Target: RNA polymerase sigma factor 70 region 4 type 2 domain-containing protein from Micromonospora globispora.

Target sequence: MTYEEALDLLPVRYAQALHLRRLGCDEQAIAAELAVEPAAVGPMLQLAEAKLARLLAEPAEVAPSEGRGLQSPPEV

Starting minibinder sequence: SEEERARLRAVAEARAREVLRANLSPEEFPDEDRFELYETEDGYFLADYEDEDKGFIYLIALSPNGEVIFSGLIEYPPAQ

This is the structural model for those sequences.
Amino acid sequence: MTYEEALDLLPVRYAQALHLRRLGCDEQAIAAELAVEPAAVGPMLQLAEAKLARLLAEPAEVAPSEGRGLQSPPEV
Amino acid sequence: SEEERARLRAVAEARAREVLRANLSPEEFPDEDRFELYETEDGYFLADYEDEDKGFIYLIALSPNGEVIFSGLIEYPPAQ
Repeated sequence: MTYEEALDLLPVRYAQALHLRRLGCDEQAIAAELAVEPAAVGPMLQLAEAKLARLLAEPAEVAPSEGRGLQSPPEV
Repeated sequence: SEEERARLRAVAEARAREVLRANLSPEEFPDEDRFELYETEDGYFLADYEDEDKGFIYLIALSPNGEVIFSGLIEYPPAQ
């Protein structure tokens, strides 16, 4: 899976934030473009990167400690 | 210490859910399948609730001790 294919799987706001950062926009510019609070941009980028890394990375590395949600199985 | 990490994660998750209930109506937070929690390498927790149909993401950052560092709503136009 390519980086760009993984970006297409992210929620739109996360993909937009990563794209703007890749273009060289700082957090203030990203906040202005997306109309979000500057304080939200850092957490947005971290969440976007975590979601992207999960899509690109091998799933077996740290299965017990991944931030995949509740302790119950993530799928039926 | 693994028990402590599991307890810290559970505390962080419970805190994130409390924040969501305080800031989203039951109609906005009916579907727990949209909730995810991530642990970073630094031990912080990041959680979000994503609803593209309603056009928002609610995101939460928590310290290793489960204290809320940031929480906020991100709105965008609903998907059509």

All structures and binding effects reported here were predicted computationally rather than measured.

## Mutant 1

For E13→I/L37→S/I74→F, the predicted result was a large loss of binding relative to the starting design, which remained the running best. Of the replaced binder residues, only I74 on strand 4 had made steady contact, resting against target R13, V36 and M44. A rigid aromatic ring may have fitted that site poorly, but the mutant could not be placed reliably on the target, and no swap could be singled out.

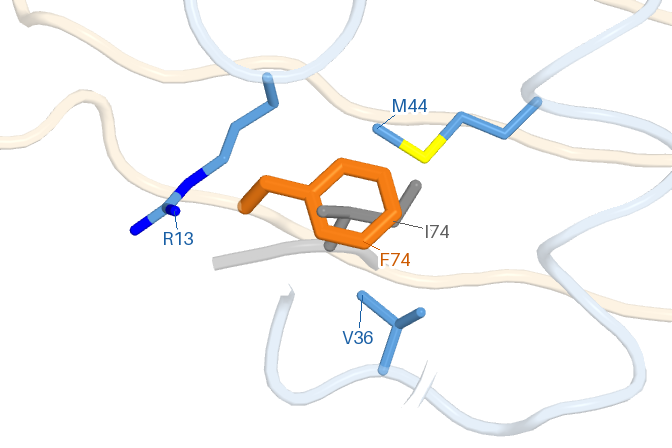
Binder swap I74→F near target R13, V36 and M44, with the old side chain in gray, the new one in orange and target residues in blue. Only one of the repeated predictions is pictured each time, with dashes for its possible hydrogen bonds; a bond that most other predictions lack is treated as absent in the text.

## Mutant 2

The computed binding change for E32→F/F35→P/L37→Y/Y76→R was a decrease from the running best. Binder loop residue Y76 had lain against target R13, whereas arginine found no steady partner, plausibly because like charges repel. The other swapped positions lacked steady contacts before and after, although proline could have distorted strand 1. Among other rearrangements, binder Y38 lost its hydrogen bond to target K51.

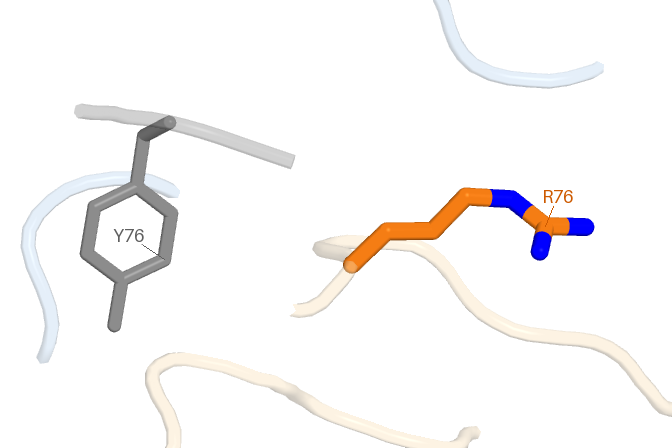
Binder swap Y76→R, with the old binder overlaid on the new pose and no target residue near enough to draw.

## Mutant 3

E36→A/E50→R/E75→K was predicted to impair binding severely and gave no dependable model of the complex. In the running best, binder E36 and E50 had formed salt bridges with target K51, and E75 had made a backbone hydrogen bond to target R13. Removing three acidic side chains and adding two basic ones probably made the binder a poor match for this positively charged surface.

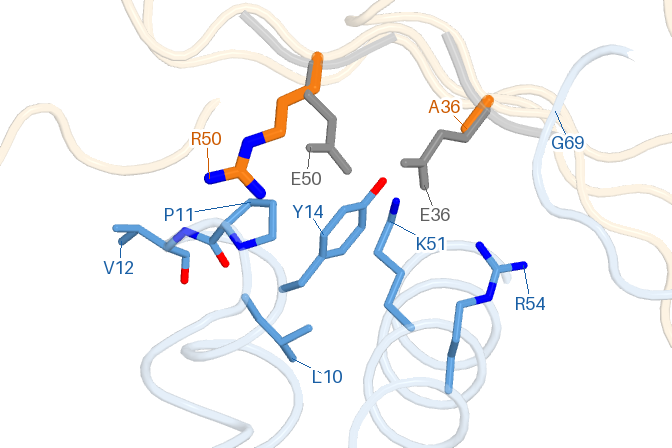
Binder swaps E50→R/E36→A overlaid on the earlier pose, with target residues including P11, Y14, K51 and R54.

## Mutant 4

Under E50→D/L59→Y/E75→L, the modelled interface became neither clearly stronger nor weaker, and the running best was kept. The binder shifted, and its shorter D50 no longer formed a salt bridge with target K51. Binder Y59 retained leucine's contacts with target P43 and L47 but not M44, while L75 lost the backbone hydrogen bond to target R13. Binder E36 switched its salt bridge from target K51 to R54, which may have partly compensated.

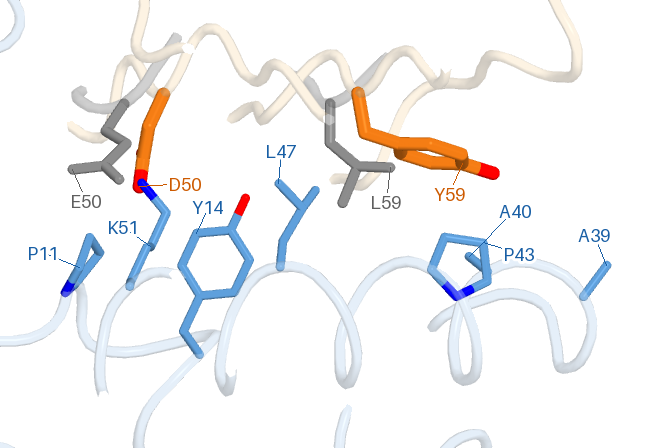
Binder swaps L59→Y/E50→D, with target residues including P11, Y14, P43 and L47.

## Mutant 5

For L37→T/E50→I/I74→W/Y76→D, binding was expected to be weaker than that of the running best. Binder I50 still met target P11 but could not form glutamate's salt bridge with target K51. The bulkier W74 kept target R13 and V36 while exchanging M44 for A40, and binder D76 touched target V12 in place of R13. Removing the tyrosine ring from beside that arginine may have contributed, though its effect was not isolated.

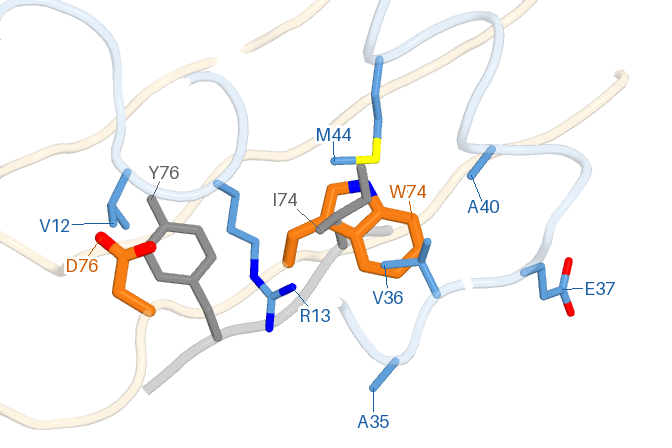
Binder swaps I74→W/Y76→D, with target residues including V12, R13, V36, A40 and M44.

## Mutant 6

With L37→M/E39→P/I57→D/F70→M, the design ranked below the running best in predicted binding, and its position on the target was uncertain. Binder I57 on strand 3 had contacted target R13 and Y14, and F70 on strand 4 had covered target A39, A40 and P43. A short, charged aspartate and a flexible methionine may have reproduced that packing poorly, while proline may have disrupted strand 1.

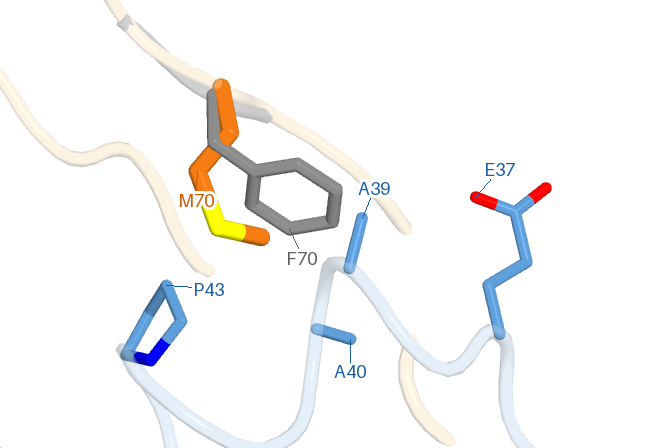
Binder swap F70→M overlaid on the earlier pose, beside target E37, A39, A40 and P43.

## Mutant 7

For T40→R/I57→M/F70→Y, the predicted result was a gain in binding, and this mutant became the running best. In a shifted pose, binder Y70 preserved the ring contacts with target A39, A40 and P43 and added a hydrogen bond to target E37. Binder R40 formed a hydrogen bond to target Q46, where threonine had lacked a steady partner, and M57 stayed against target R13 and Y14. Adding polar contacts without sacrificing packing plausibly explained the gain.

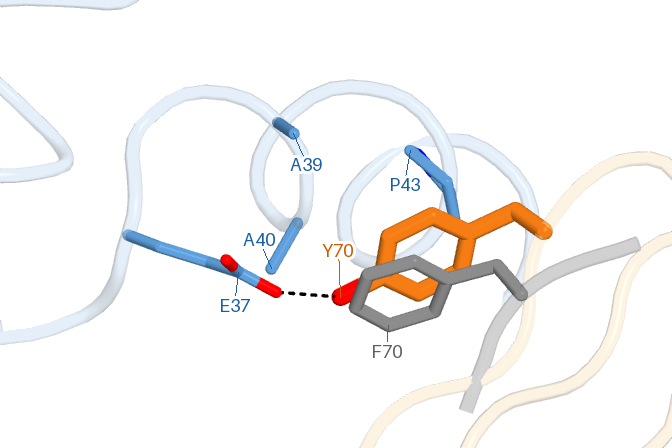
Binder swap F70→Y beside target E37, A39, A40 and P43.

## Mutant 8

The computed effect of R5→Y/Y38→I/A47→P was a decrease in binding from the running best. Binder Y38 on strand 1 had spanned target helix residues L47, A50, K51 and R54. Isoleucine lost both the L47 contact and tyrosine's hydrogen bond to K51. The pose moved, and binder L59 also parted from target L47. Proline, which lacks a backbone hydrogen bond donor, may additionally have unsettled strand 2.

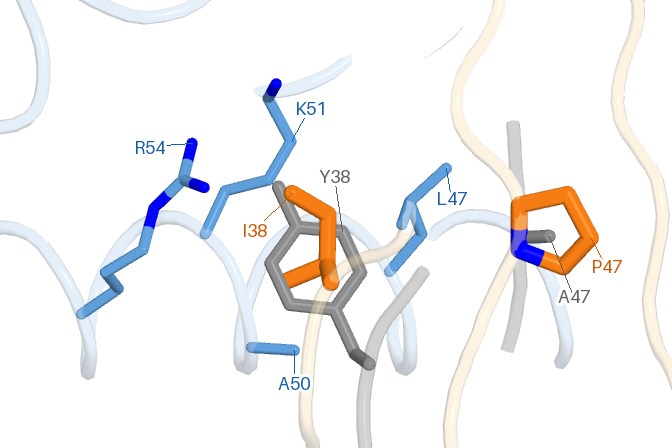
Binder swaps Y38→I/A47→P beside target L47, A50, K51 and R54.

## Mutant 9

M57→I/Y70→P/P77→E was modelled as a severe impairment relative to the running best, with no reliable bound structure. Binder position 57 merely returned to its starting residue, and P77 had only grazed target R13. Y70→P was therefore the likeliest cause, since it removed the side chain that engaged target E37, A39, A40 and P43 and put proline into strand 4.

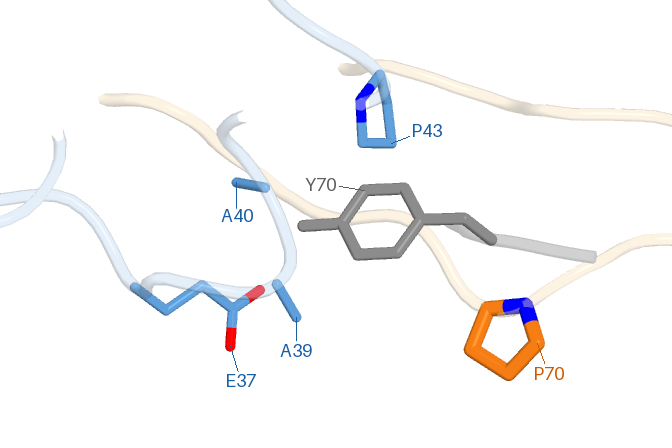
Binder swap Y70→P overlaid on the earlier pose, beside target E37, A39, A40 and P43.

## Mutant 10

Under E36→D/L37→I/D48→E/E50→D, the predicted interface became weaker than that of the running best. Binder E48 kept the hydrogen bond to target Y14 and the salt bridge with target K51. Binder I37 retained a backbone hydrogen bond to target R54, with which D36 gained a salt bridge. Apart from looser contact between binder D50 and target P11, the contacts offered little explanation for the decline.

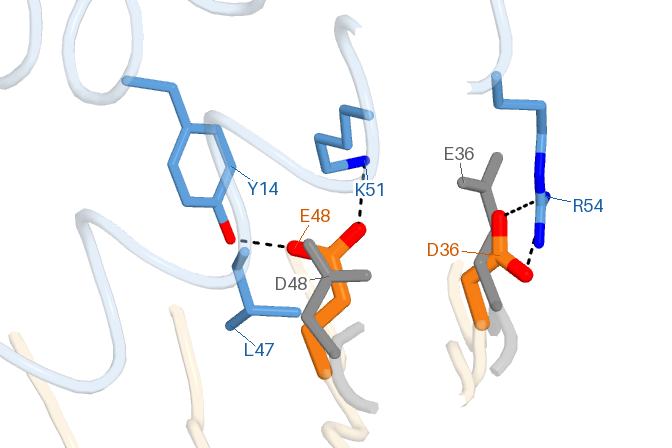
Binder swaps D48→E/E36→D beside target Y14, L47, K51 and R54.

## Mutant 11

For R40→Q/E50→V/E52→D, binding was expected to be stronger, and the mutant replaced the running best. Binder V50 on strand 2 sat against target P11, a nonpolar ring that may have suited valine better than glutamate. Binder D52 brushed the same proline, as E52 had. The hydrogen bonds from binder R40 to target Q46 and from binder E75 to target R13 disappeared, so neither seemed essential, and the contacts did not fully explain the gain.

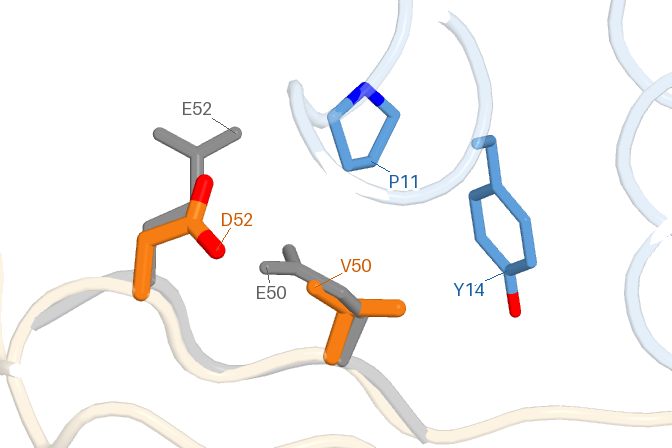
Binder swaps E50→V/E52→D beside target P11 and Y14.

## Mutant 12

With L46→H/A47→L/M57→S, the design fell far below the running best in predicted binding. Binder M57 had packed against target R13 and Y14, whereas the small serine scarcely reached Y14. Binder H46 kept target Q46 and L47 and added P43, but brought a polar ring to a largely nonpolar patch. Contact from binder position 47 remained marginal. Poorer hydrophobic packing was a plausible cause.

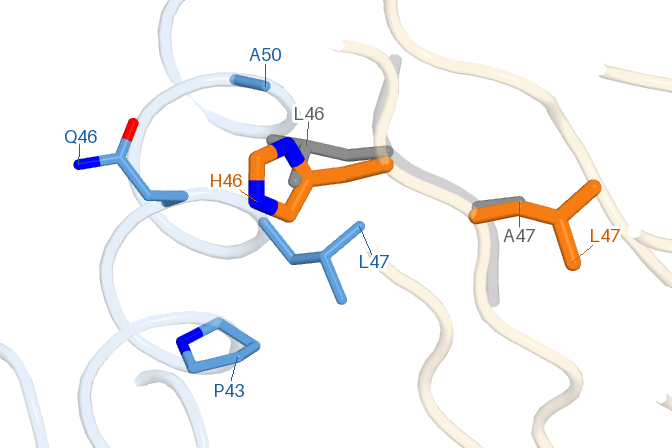
Binder swaps L46→H/A47→L beside target P43, Q46, L47 and A50.

## Mutant 13

For A47→M/D48→E/Y70→V/E75→D, the computed result was a large loss of binding relative to the running best, and no trustworthy pose emerged. Valine was probably too small to replace binder Y70 across target E37, A39, A40 and P43. Lengthening binder D48 may also have strained its links to target Y14 and K51. That swap had appeared in the weaker mutant 10, but was never tested alone.

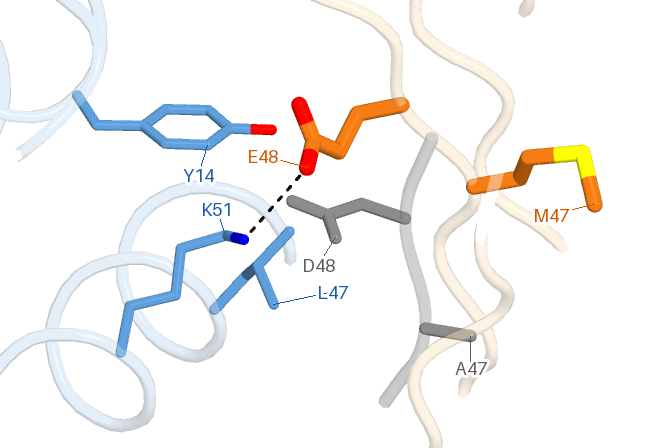
Binder swaps D48→E/A47→M overlaid on the earlier pose, beside target Y14, L47 and K51.

## Mutant 14

The predicted binding change for E39→S/A61→V/S63→D was negligible, so the running best was retained. Binder V61 on strand 3 reached target P43, which alanine had not steadily touched, while binder positions 39 and 63 remained without stable partners. The added nonpolar contact brought no evident benefit in this combination.

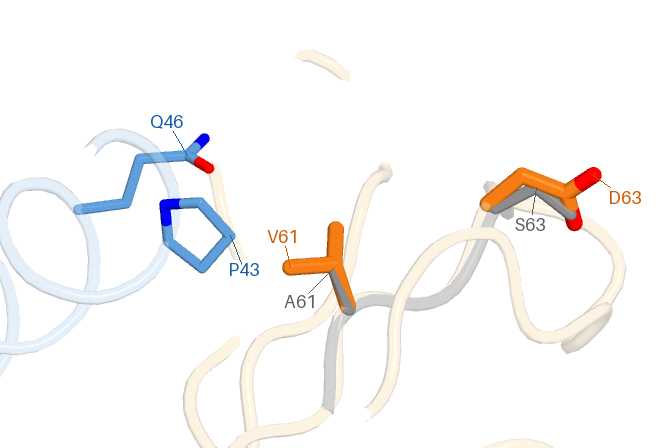
Binder swaps A61→V/S63→D near target P43 and Q46, with the old binder overlaid on the new pose.

## Mutant 15

Y38→F/Y76→M/A79→V was predicted to impair binding relative to the running best. Binder F38 still covered target L47, A50, K51 and R54, but lacked tyrosine's hydroxyl and lost the hydrogen bond to K51. Binder M76 stayed against target R13, and V79 made no steady contact. Losing that hydrogen bond or the ring at position 76 may have outweighed a regained salt bridge between binder E36 and target K51.

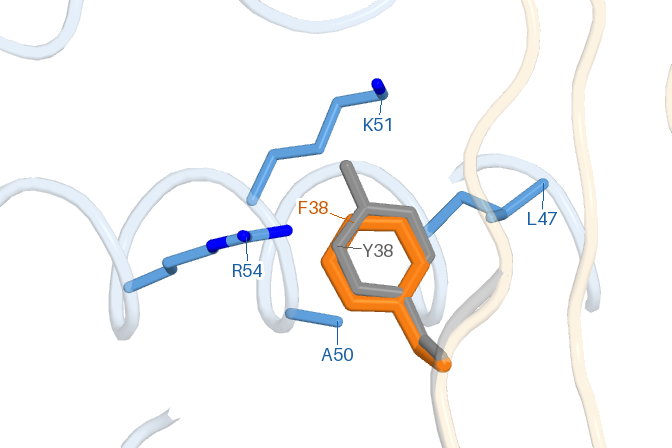
Binder swap Y38→F near target L47, A50, K51 and R54, with the old binder overlaid on the new pose.

## Mutant 16

Under E41→P/D53→G/L59→M/A61→V, the modelled interface became stronger, making this the running best. Binder M59 on strand 3 kept leucine's contacts with target Y14, M44 and L47 and extended to A40 and P43. Binder V61 also met target P43, and M57 gained target M44. Since V61 had brought no gain in mutant 14, the longer, flexible M59 seemed the likelier contributor. The loop swaps P41 and G53 made no steady contacts but could have helped indirectly.

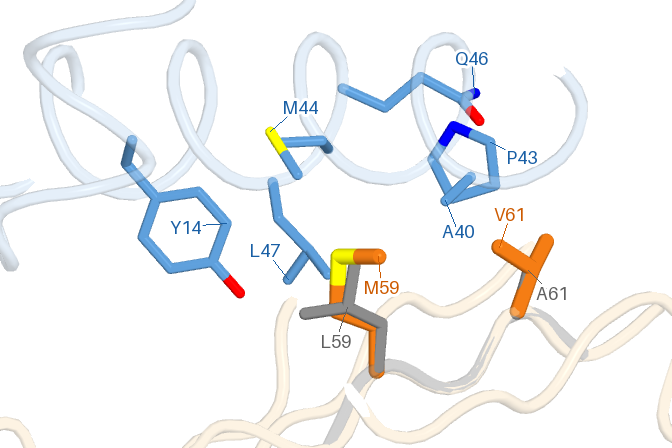
Binder swaps L59→M/A61→V near target Y14, A40, P43, M44, Q46 and L47, with the old binder overlaid on the new pose.

## Final design

Mutant 16 was the overall best, with far better predicted binding than the starting design. It carried T40→Q/E41→P/E50→V/E52→D/D53→G/I57→M/L59→M/A61→V/F70→Y, accumulated from mutants 7, 11 and 16.

Final sequence: SEEERARLRAVAEARAREVLRANLSPEEFPDEDRFELYEQPDGYFLADYVDDGKGFMYMIVLSPNGEVIYSGLIEYPPAQ

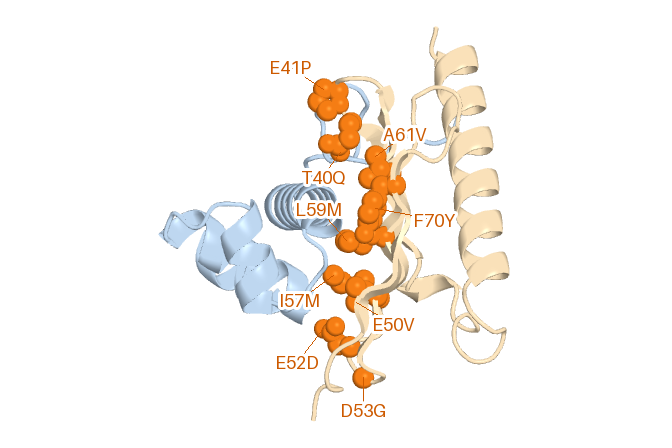
The final complex, with the target in pale blue, the binder in pale orange and side chains that differ from the start as orange spheres.

## What the predictions favored

The predictions favored a hydrophobic sheet face, with binder L46, M57, M59 and V61 together covering target Y14, P43, M44 and L47. Tyrosines flanked it: binder Y38 lay along the target helix and hydrogen-bonded to K51, while Y70 covered target A39, A40 and P43. At the edges, nonpolar binder V50 and I74 met target P11 and V36, respectively, and Y76 rested on target V12 and R13.

Acidic binder side chains supplied polar anchors, with D48 engaging target Y14 and K51, E36 pairing with target R54, and D52 hydrogen-bonding to the backbone of target V12.

Because swaps were always combined, individual preferences remained inferences. The predictions disfavored binders that introduced proline into a strand, traded interface acids for bases, placed a small polar residue at position 57, lengthened D48, enlarged I74 to an aromatic residue, or gave up tyrosine at position 38, 70 or 76.